# Editing a minibinder against a DUF2507 protein

A helix-borne tryptophan is the landmark of this site on the DUF2507 domain-containing protein of *Bacillus thermotolerans*. Around it lie hydrophobic side chains and a strand region rich in glutamate.

Target: MIVTNQLEHQTKEEKSLMVPIFGYELIRDTLLTDILGKETSFILYWAGKSLARKFPCSTDEDLCSFFEEAGWGALRLLKEDKREKVFELTGPLIKRRLSIKENSAFTLESGFLAEQLTTQSHKEAEAVVETAKRAEDTVTITVKWT

Starting minibinder, with 72 residues and three helices: MERLGMSDEEFERFWELIDEFQAEYDEAVERGASEEEVRELVLRYARKGRPLLARVVDLHDFAFLLRKRAAQ

Backbone model:
Amino acid sequence: MIVTNQLEHQTKEEKSLMVPIFGYELIRDTLLTDILGKETSFILYWAGKSLARKFPCSTDEDLCSFFEEAGWGALRLLKEDKREKVFELTGPLIKRRLSIKENSAFTLESGFLAEQLTTQSHKEAEAVVETAKRAEDTVTITVKWT
Amino acid sequence: MERLGMSDEEFERFWELIDEFQAEYDEAVERGASEEEVRELVLRYARKGRPLLARVVDLHDFAFLLRKRAAQ
Repeated sequence: MIVTNQLEHQTKEEKSLMVPIFGYELIRDTLLTDILGKETSFILYWAGKSLARKFPCSTDEDLCSFFEEAGWGALRLLKEDKREKVFELTGPLIKRRLSIKENSAFTLESGFLAEQLTTQSHKEAEAVVETAKRAEDTVTITVKWT
Repeated sequence: MERLGMSDEEFERFWELIDEFQAEYDEAVERGASEEEVRELVLRYARKGRPLLARVVDLHDFAFLLRKRAAQ
């Protein structure tokens, strides 16, 4: 049995491999759009739900951690009541995506959130991306239970 | 041959749903609908799509649907 150095192993995991943002965007925005065509935003909402089922998040903290690890931005809960949760999405990647109109849909992220909250609550939820905050480099996603 | 498990009727319903959404969305924008009205429209179509689309498991399934549409 070969025992790896735990400290070195943890350090390597904590120092996640870095890639140029162009490589990320080449796959996420260019290739994915070329494959899915004009229906990309519609389809990605449902694909986000499928992704959520593969990566369940039990808490809002888990959601925030997943968004950070996935390179989807800094997620924060703004409002919660019995009918809805309102999330805010910010950060340098969000600012960059909003600067490119074609990349401003965020339906992958919203579908992901909708399905996570459906699973957590056992009640059907759907999400919508609010459009009002481009000037503040902020995206707001409302997840609403039926 | 088809691995998606979607019937011809479900395939047609998928495309009807997209076309219906796009038409209603374009009409709302053209008449200057409020942000709240557009929000409720988006949510309504998300709810309408759930019975059909909740069982689609990955992007491969959507790529297949798109290829099948283009072949018609």

All structures and binding effects here are computed estimates that await experimental testing. Every edit is to the binder, and each mutant is built from, and compared with, the best design so far.

## p.Ala46Phe/p.Val57Asn/p.Ala63Val

What comes of enlarging two helical alanines and making a loop valine polar? Predicted binding is stronger, and all three edits carry forward. Binder Phe46 keeps alanine's contacts with target Tyr45 and Glu126 and also reaches Phe42. Binder Asn57 adds a side-chain hydrogen bond to target Arg53, while Val63 grazes target Ile35 and Leu36. No single edit can claim the gain.

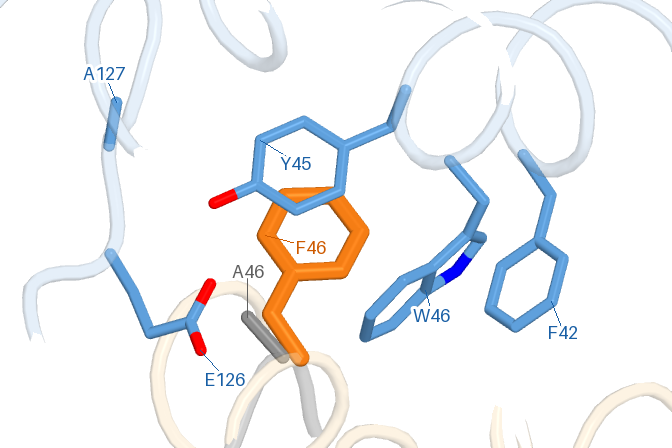
p.Ala46Phe near target Phe42, Tyr45 and Glu126, with the old side chain gray, the new one orange and target residues blue. In every panel, a dashed line is a polar contact in that particular model; the text goes by what most predictions agree on, which may be fewer bonds.

## p.Gln22Glu

Does an added acid in helix 1 matter? Predicted affinity is about the same, so the edit is dropped. Gln22 has no steady partner, and glutamate sits near the like-charged target Glu39 at no evident cost.

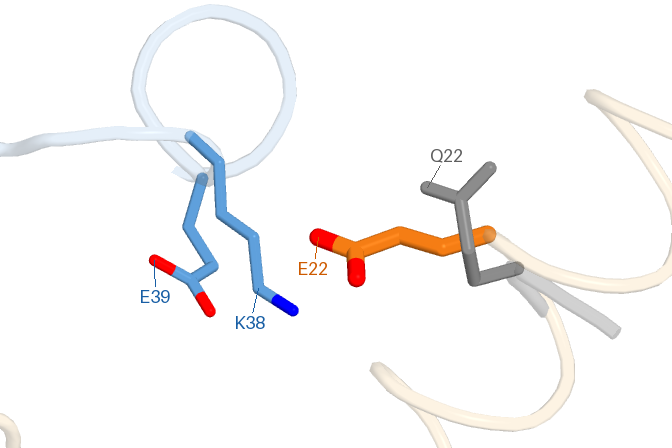
p.Gln22Glu beside target Lys38 and Glu39.

## p.Phe14Val/p.Ala54Met

What if helix 1 loses a ring and helix 2 gains a methionine? The pair is expected to help and is kept. Position 14 gives up a faint touch on target Phe42. Ala54 only brushes target Arg53, whereas methionine lies against target Trp46, plausibly a good partner for its flexible, nonpolar chain.

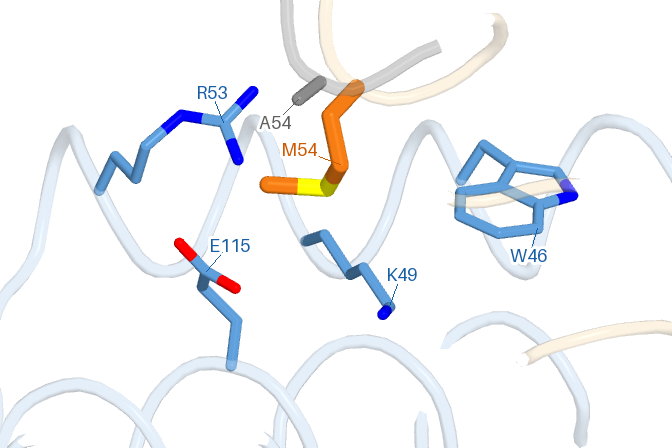
p.Ala54Met near target Trp46, Lys49 and Arg53.

## p.Glu35Val

Can valine replace this helix 2 glutamate? Predicted binding is weaker, so Glu35 stays. Glutamate rests against target Ala132, while the shorter valine only skims target Glu130.

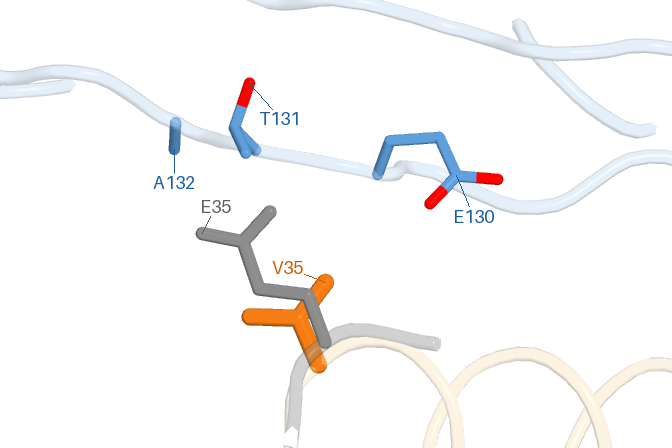
p.Glu35Val beside target Glu130 and Ala132.

## p.Leu17His/p.Val42Arg

How do histidine in helix 1 and arginine in helix 2 fare? Predicted affinity is lower, and neither is kept. His17 gains contact with target Phe42, but Arg42 abandons target Val128 and merely grazes Ala105 and Thr107. Losing the hydrophobic valine pairing may outweigh the gain.

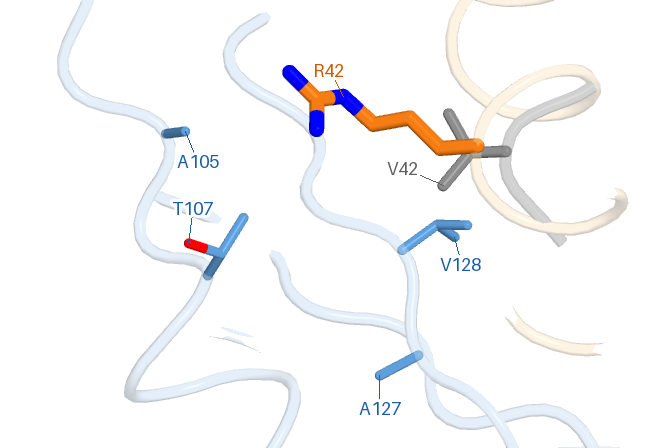
p.Val42Arg near target Ala105, Thr107 and Val128.

## p.Val56Phe

What does phenylalanine do in the loop after helix 2? Predicted binding is stronger, making this the best design so far. Val56 has no steady contact, whereas Phe56 makes backbone hydrogen bonds to target Ser50 and Arg53. Binder Phe62 also takes over from Leu59 against target Ala47. The ring may act indirectly, by shaping the loop.

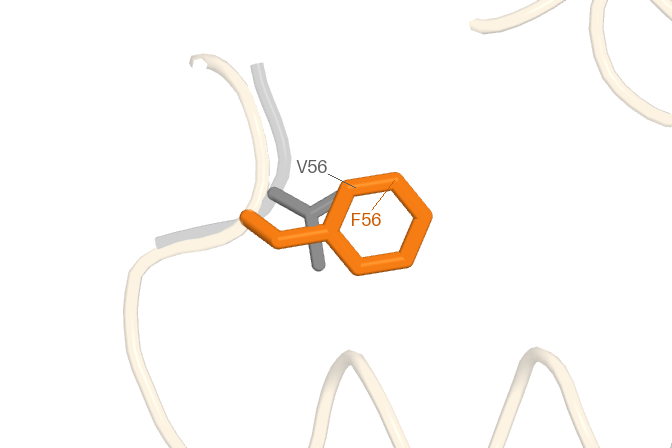
p.Val56Phe, with no target residue close enough to draw.

## p.Glu35Ile

How does isoleucine compare with glutamate at position 35? Predicted affinity hardly moves, and Glu35 remains. Like valine, isoleucine leaves target Ala132 and skims Glu130, so the contacts do not explain their different outcomes.

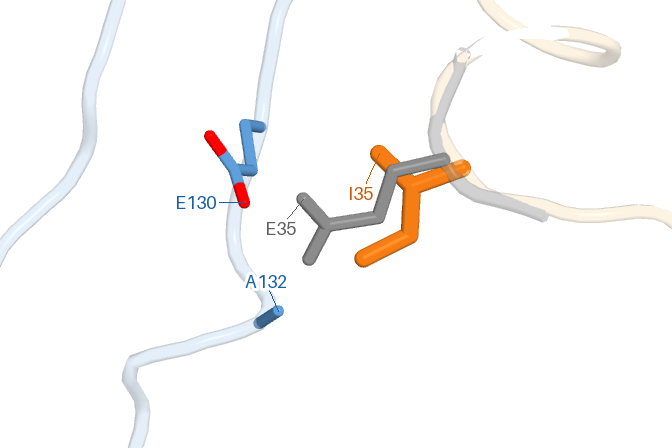
p.Glu35Ile beside target Glu130 and Ala132.

## p.Phe21Asp

Can aspartate stand in for a helix 1 phenylalanine? The edit is expected to hurt and is dropped. Target Phe42 loses contact with both this position and binder Phe46. A small, charged side chain is probably poor cover for that aromatic ring.

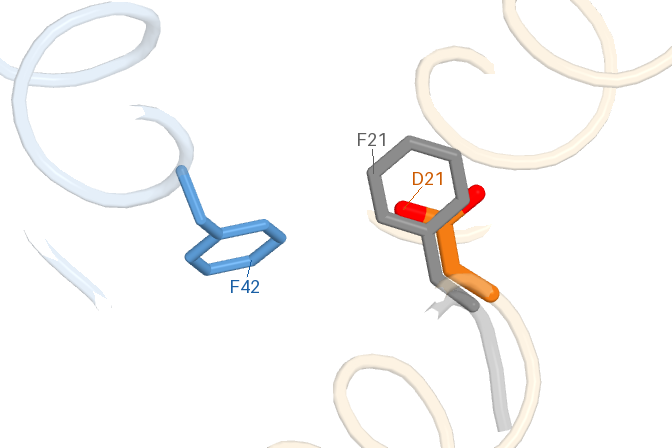
p.Phe21Asp beside target Phe42.

## p.Ile18Val/p.Arg39Glu

What follows from trimming a helix 1 side chain and reversing a helix 2 charge? Predicted binding is far weaker, and both edits are discarded. Val18 no longer reaches target Phe42. Arg39 lies on target Val128 and forms a salt bridge with Glu130; glutamate does neither and may be repelled. The pose shifts, and binder Glu40 loses its bridge to target Lys144.

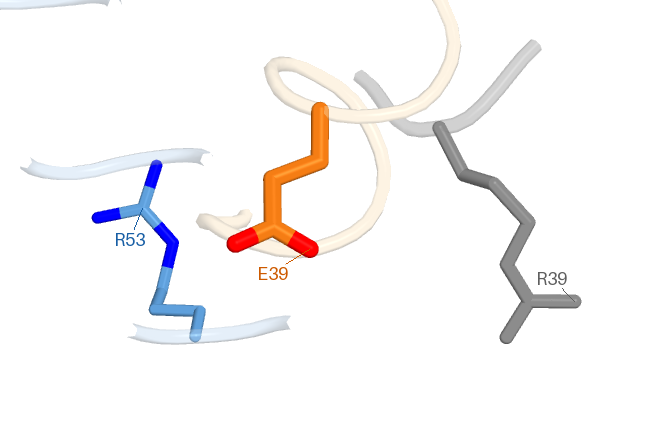
p.Arg39Glu with target Arg53, the old binder overlaid on the new pose.

## p.Arg47Leu

Does leucine suit position 47 of helix 2? Predicted affinity is lower, so arginine stays. Leucine retains target Thr146 and adds Glu126, while binder Glu35 slips off target Ala132. These contacts offer no clear explanation.

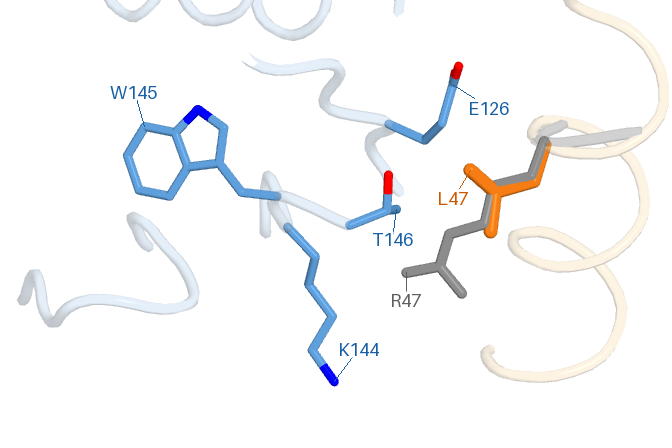
p.Arg47Leu near target Glu126 and Thr146.

## p.Ile18Lys/p.Met54Glu/p.Phe62Tyr

What if each helix becomes more polar? Predicted binding weakens, and the mutant is set aside. Lys18 adds a salt bridge to target Glu39, and Tyr62 adds hydrogen bonds to target Ser50 and the backbone of Trp46 and Ala47. However, Glu54 trades target Trp46 for a backbone hydrogen bond to Arg53, and binder Phe21 and Phe46 leave target Phe42. The polar gains may not repay the lost hydrophobic contact.

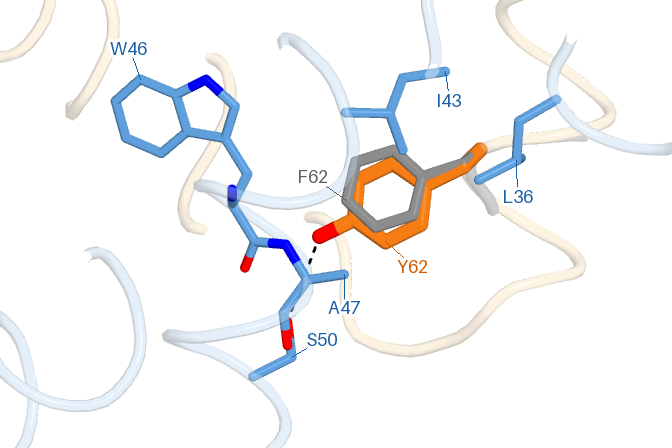
p.Phe62Tyr near target Ile43, Trp46, Ala47 and Ser50.

## p.Ile18Leu/p.Phe46Ala/p.Arg50Ser

How does leucine in helix 1 combine with two smaller residues in helix 2? Predicted affinity is far lower, so none is kept. Leu18 adds contact with target Glu39, but Ala46 cannot reach target Phe42 or Trp46. Ser50 meets target Trp46 and hydrogen-bonds to Glu124, yet forfeits arginine's salt bridges to Glu115, Glu124 and Glu126. Both helix 2 losses probably contribute.

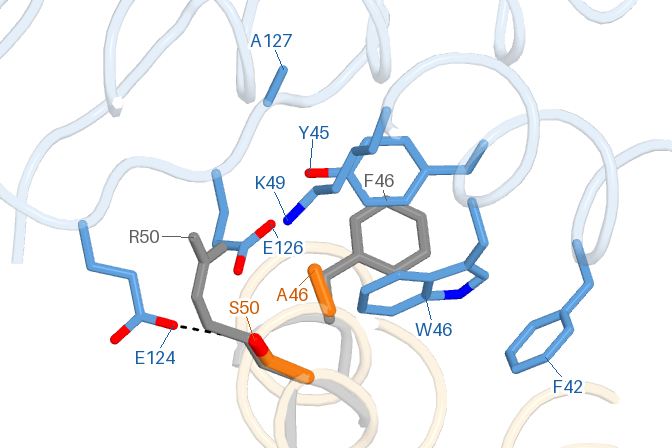
p.Phe46Ala/p.Arg50Ser near target Phe42, Trp46, Glu124 and Glu126.

## p.Arg50Gln

Can glutamine alone replace Arg50? Predicted binding is weaker, and arginine remains. Glutamine hydrogen-bonds to target Lys49, removing a like-charge pairing, but the salt bridges vanish and binder Met54 leaves target Trp46. This acidic patch seems to prefer a positive partner despite the nearby lysine.

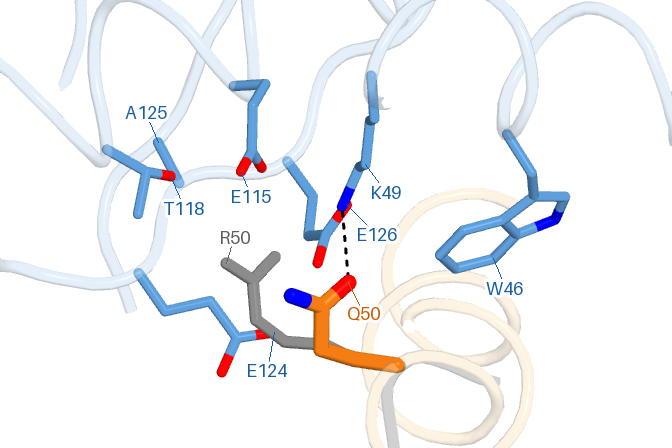
p.Arg50Gln among target Lys49, Glu115, Glu124 and Glu126.

## p.Leu17Tyr/p.Leu66Tyr

What do tyrosines in helices 1 and 3 bring? They are expected to hurt greatly and are dropped. Tyr17 makes fuller contact with target Phe42, while Tyr66 keeps target Leu36 but exchanges Ile43 for Gly37. Binder Phe46 also loses target Trp46. Tyrosine may fit the aliphatic patch poorly, though neither edit is tested alone.

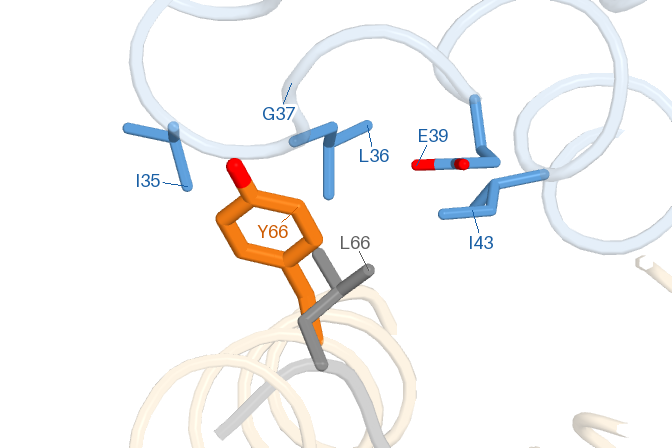
p.Leu66Tyr near target Leu36, Gly37 and Ile43.

## p.Glu35Ala/p.Leu43Ile/p.Arg50Tyr

How does helix 2 take alanine, isoleucine and tyrosine together? Predicted affinity is much lower, and the mutant is discarded. Ala35 loses target Ala132, and Ile43 swaps target Lys144 for Val128. Tyr50 lies against target Trp46 and Glu124 but cannot form salt bridges, and binder Glu40's bridge goes too. Lost charge pairing is a likely contributor.

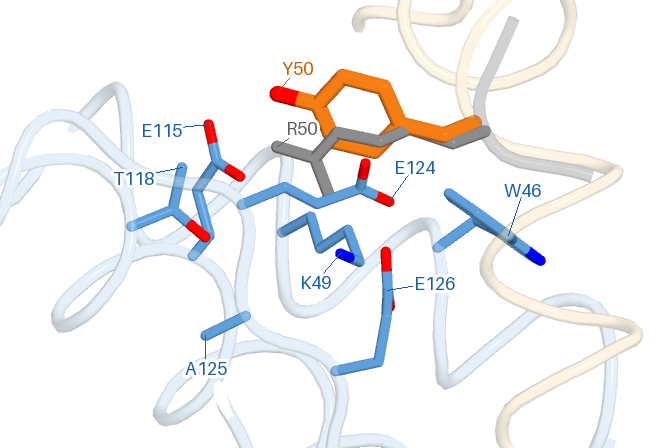
p.Arg50Tyr among target Trp46, Glu115, Glu124 and Glu126.

## p.Phe46Ile/p.Phe56Tyr

What if two phenylalanines become isoleucine and tyrosine? Predicted binding is far weaker, so both phenylalanines stay. Ile46 holds target Tyr45, Trp46 and Glu126 but misses Phe42, perhaps for lack of reach. Tyr56 loses the backbone hydrogen bonds to target Ser50 and Arg53, and binder Glu40 parts from target Lys144.

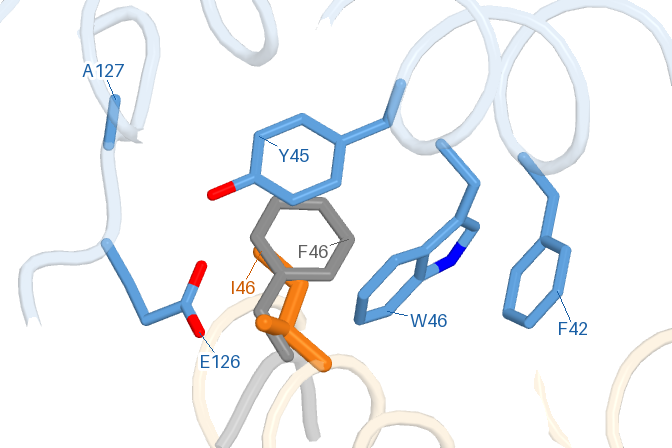
p.Phe46Ile near target Phe42, Tyr45 and Trp46.

## p.Phe46Leu/p.Phe56Leu

Would leucine serve at those two positions? Predicted affinity is lower, and the pair is dropped. Leu46 loses target Phe42 and Trp46, while Leu56 only brushes target Ser50 and Arg53. Hydrophobic character alone appears insufficient.

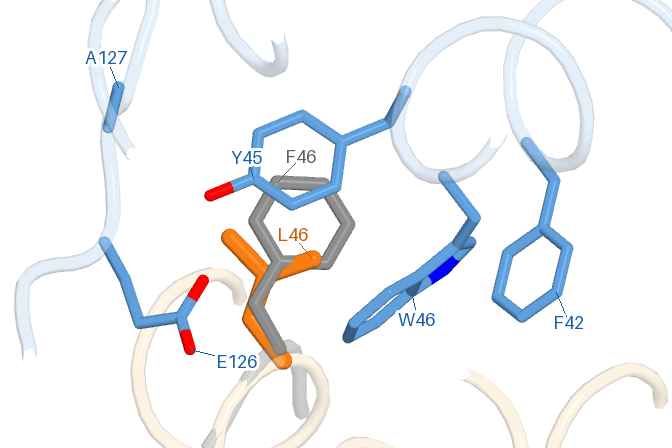
p.Phe46Leu near target Phe42, Tyr45 and Trp46.

## p.Arg50Asn/p.Leu66Met

What about asparagine in helix 2 with methionine in helix 3? The combination is expected to hurt and is not kept. Met66 preserves contact with target Leu36 and Ile43. Asn50 replaces the salt bridges with hydrogen bonds to target Trp46, Lys49 and Glu126, again suggesting that the charge matters.

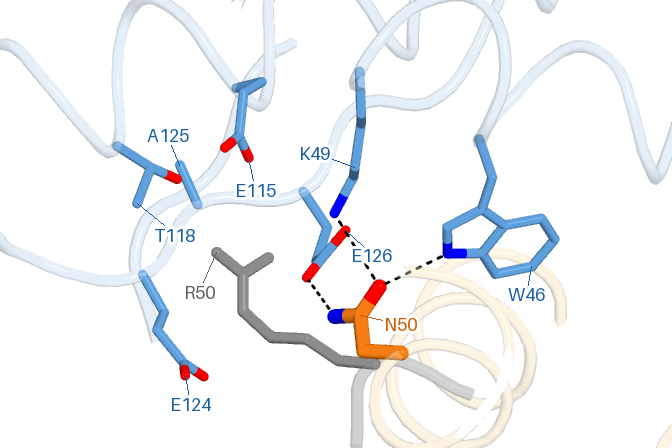
p.Arg50Asn among target Trp46, Lys49 and Glu126.

## p.Phe56Tyr

Does one added hydroxyl in the loop make a difference? Predicted binding is weaker, so Phe56 stays. The backbone hydrogen bonds to target Ser50 and Arg53 disappear again, and binder Phe46 leaves target Trp46. The contacts do not reveal why a hydroxyl does this.

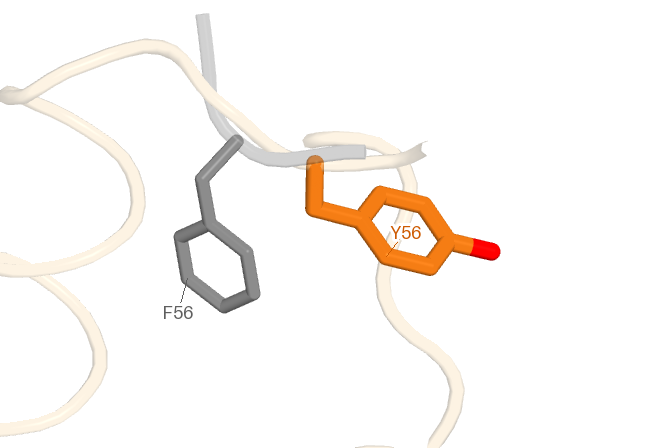
p.Phe56Tyr, with no target residue close enough to draw.

## What this target wants

The best design overall carries p.Phe14Val/p.Ala46Phe/p.Ala54Met/p.Val56Phe/p.Val57Asn/p.Ala63Val. Its predicted binding is far stronger than the starting design's, and its interface is modelled with confidence.

Final sequence: MERLGMSDEEFERVWELIDEFQAEYDEAVERGASEEEVRELVLRYFRKGRPLLMRFNDLHDFVFLLRKRAAQ

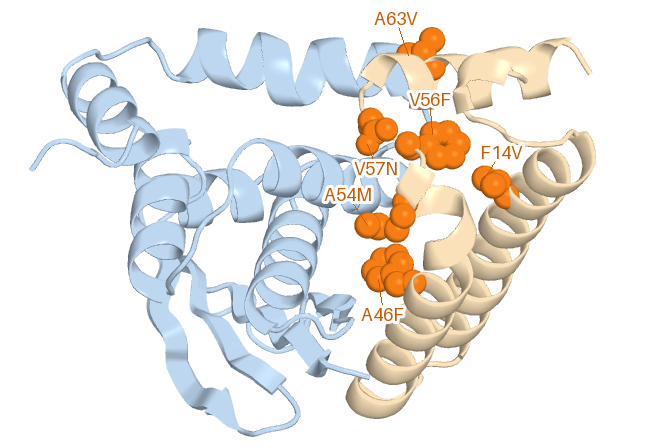
The final complex, with the target pale blue, the binder pale orange and side chains that differ from the start as orange spheres.

The predictions favor hydrophobic cover for target Phe42 and Trp46, supplied by binder Ile18, Phe21, Phe46, Leu53 and Met54. Binder Leu59, Phe62 and Leu66 extend it over target Leu36 and Ile43, and binder Val42 meets target Val128. They also favor arginines at binder positions 39 and 50, facing the target's glutamates, with binder Glu40 opposite target Lys144. In the loop, Phe56 is preferred, alongside a hydrogen-bonding Asn57.

They argue against neutral residues at binder position 50, aspartate at 21, valine at 35, leucine at 47 and tyrosine at 56. Combined edits also cast doubt on an acid at 39, arginine at 42, smaller residues at 46 and tyrosine at 66. New hydrogen bonds are not expected to help here when they cost salt bridges or aromatic contact.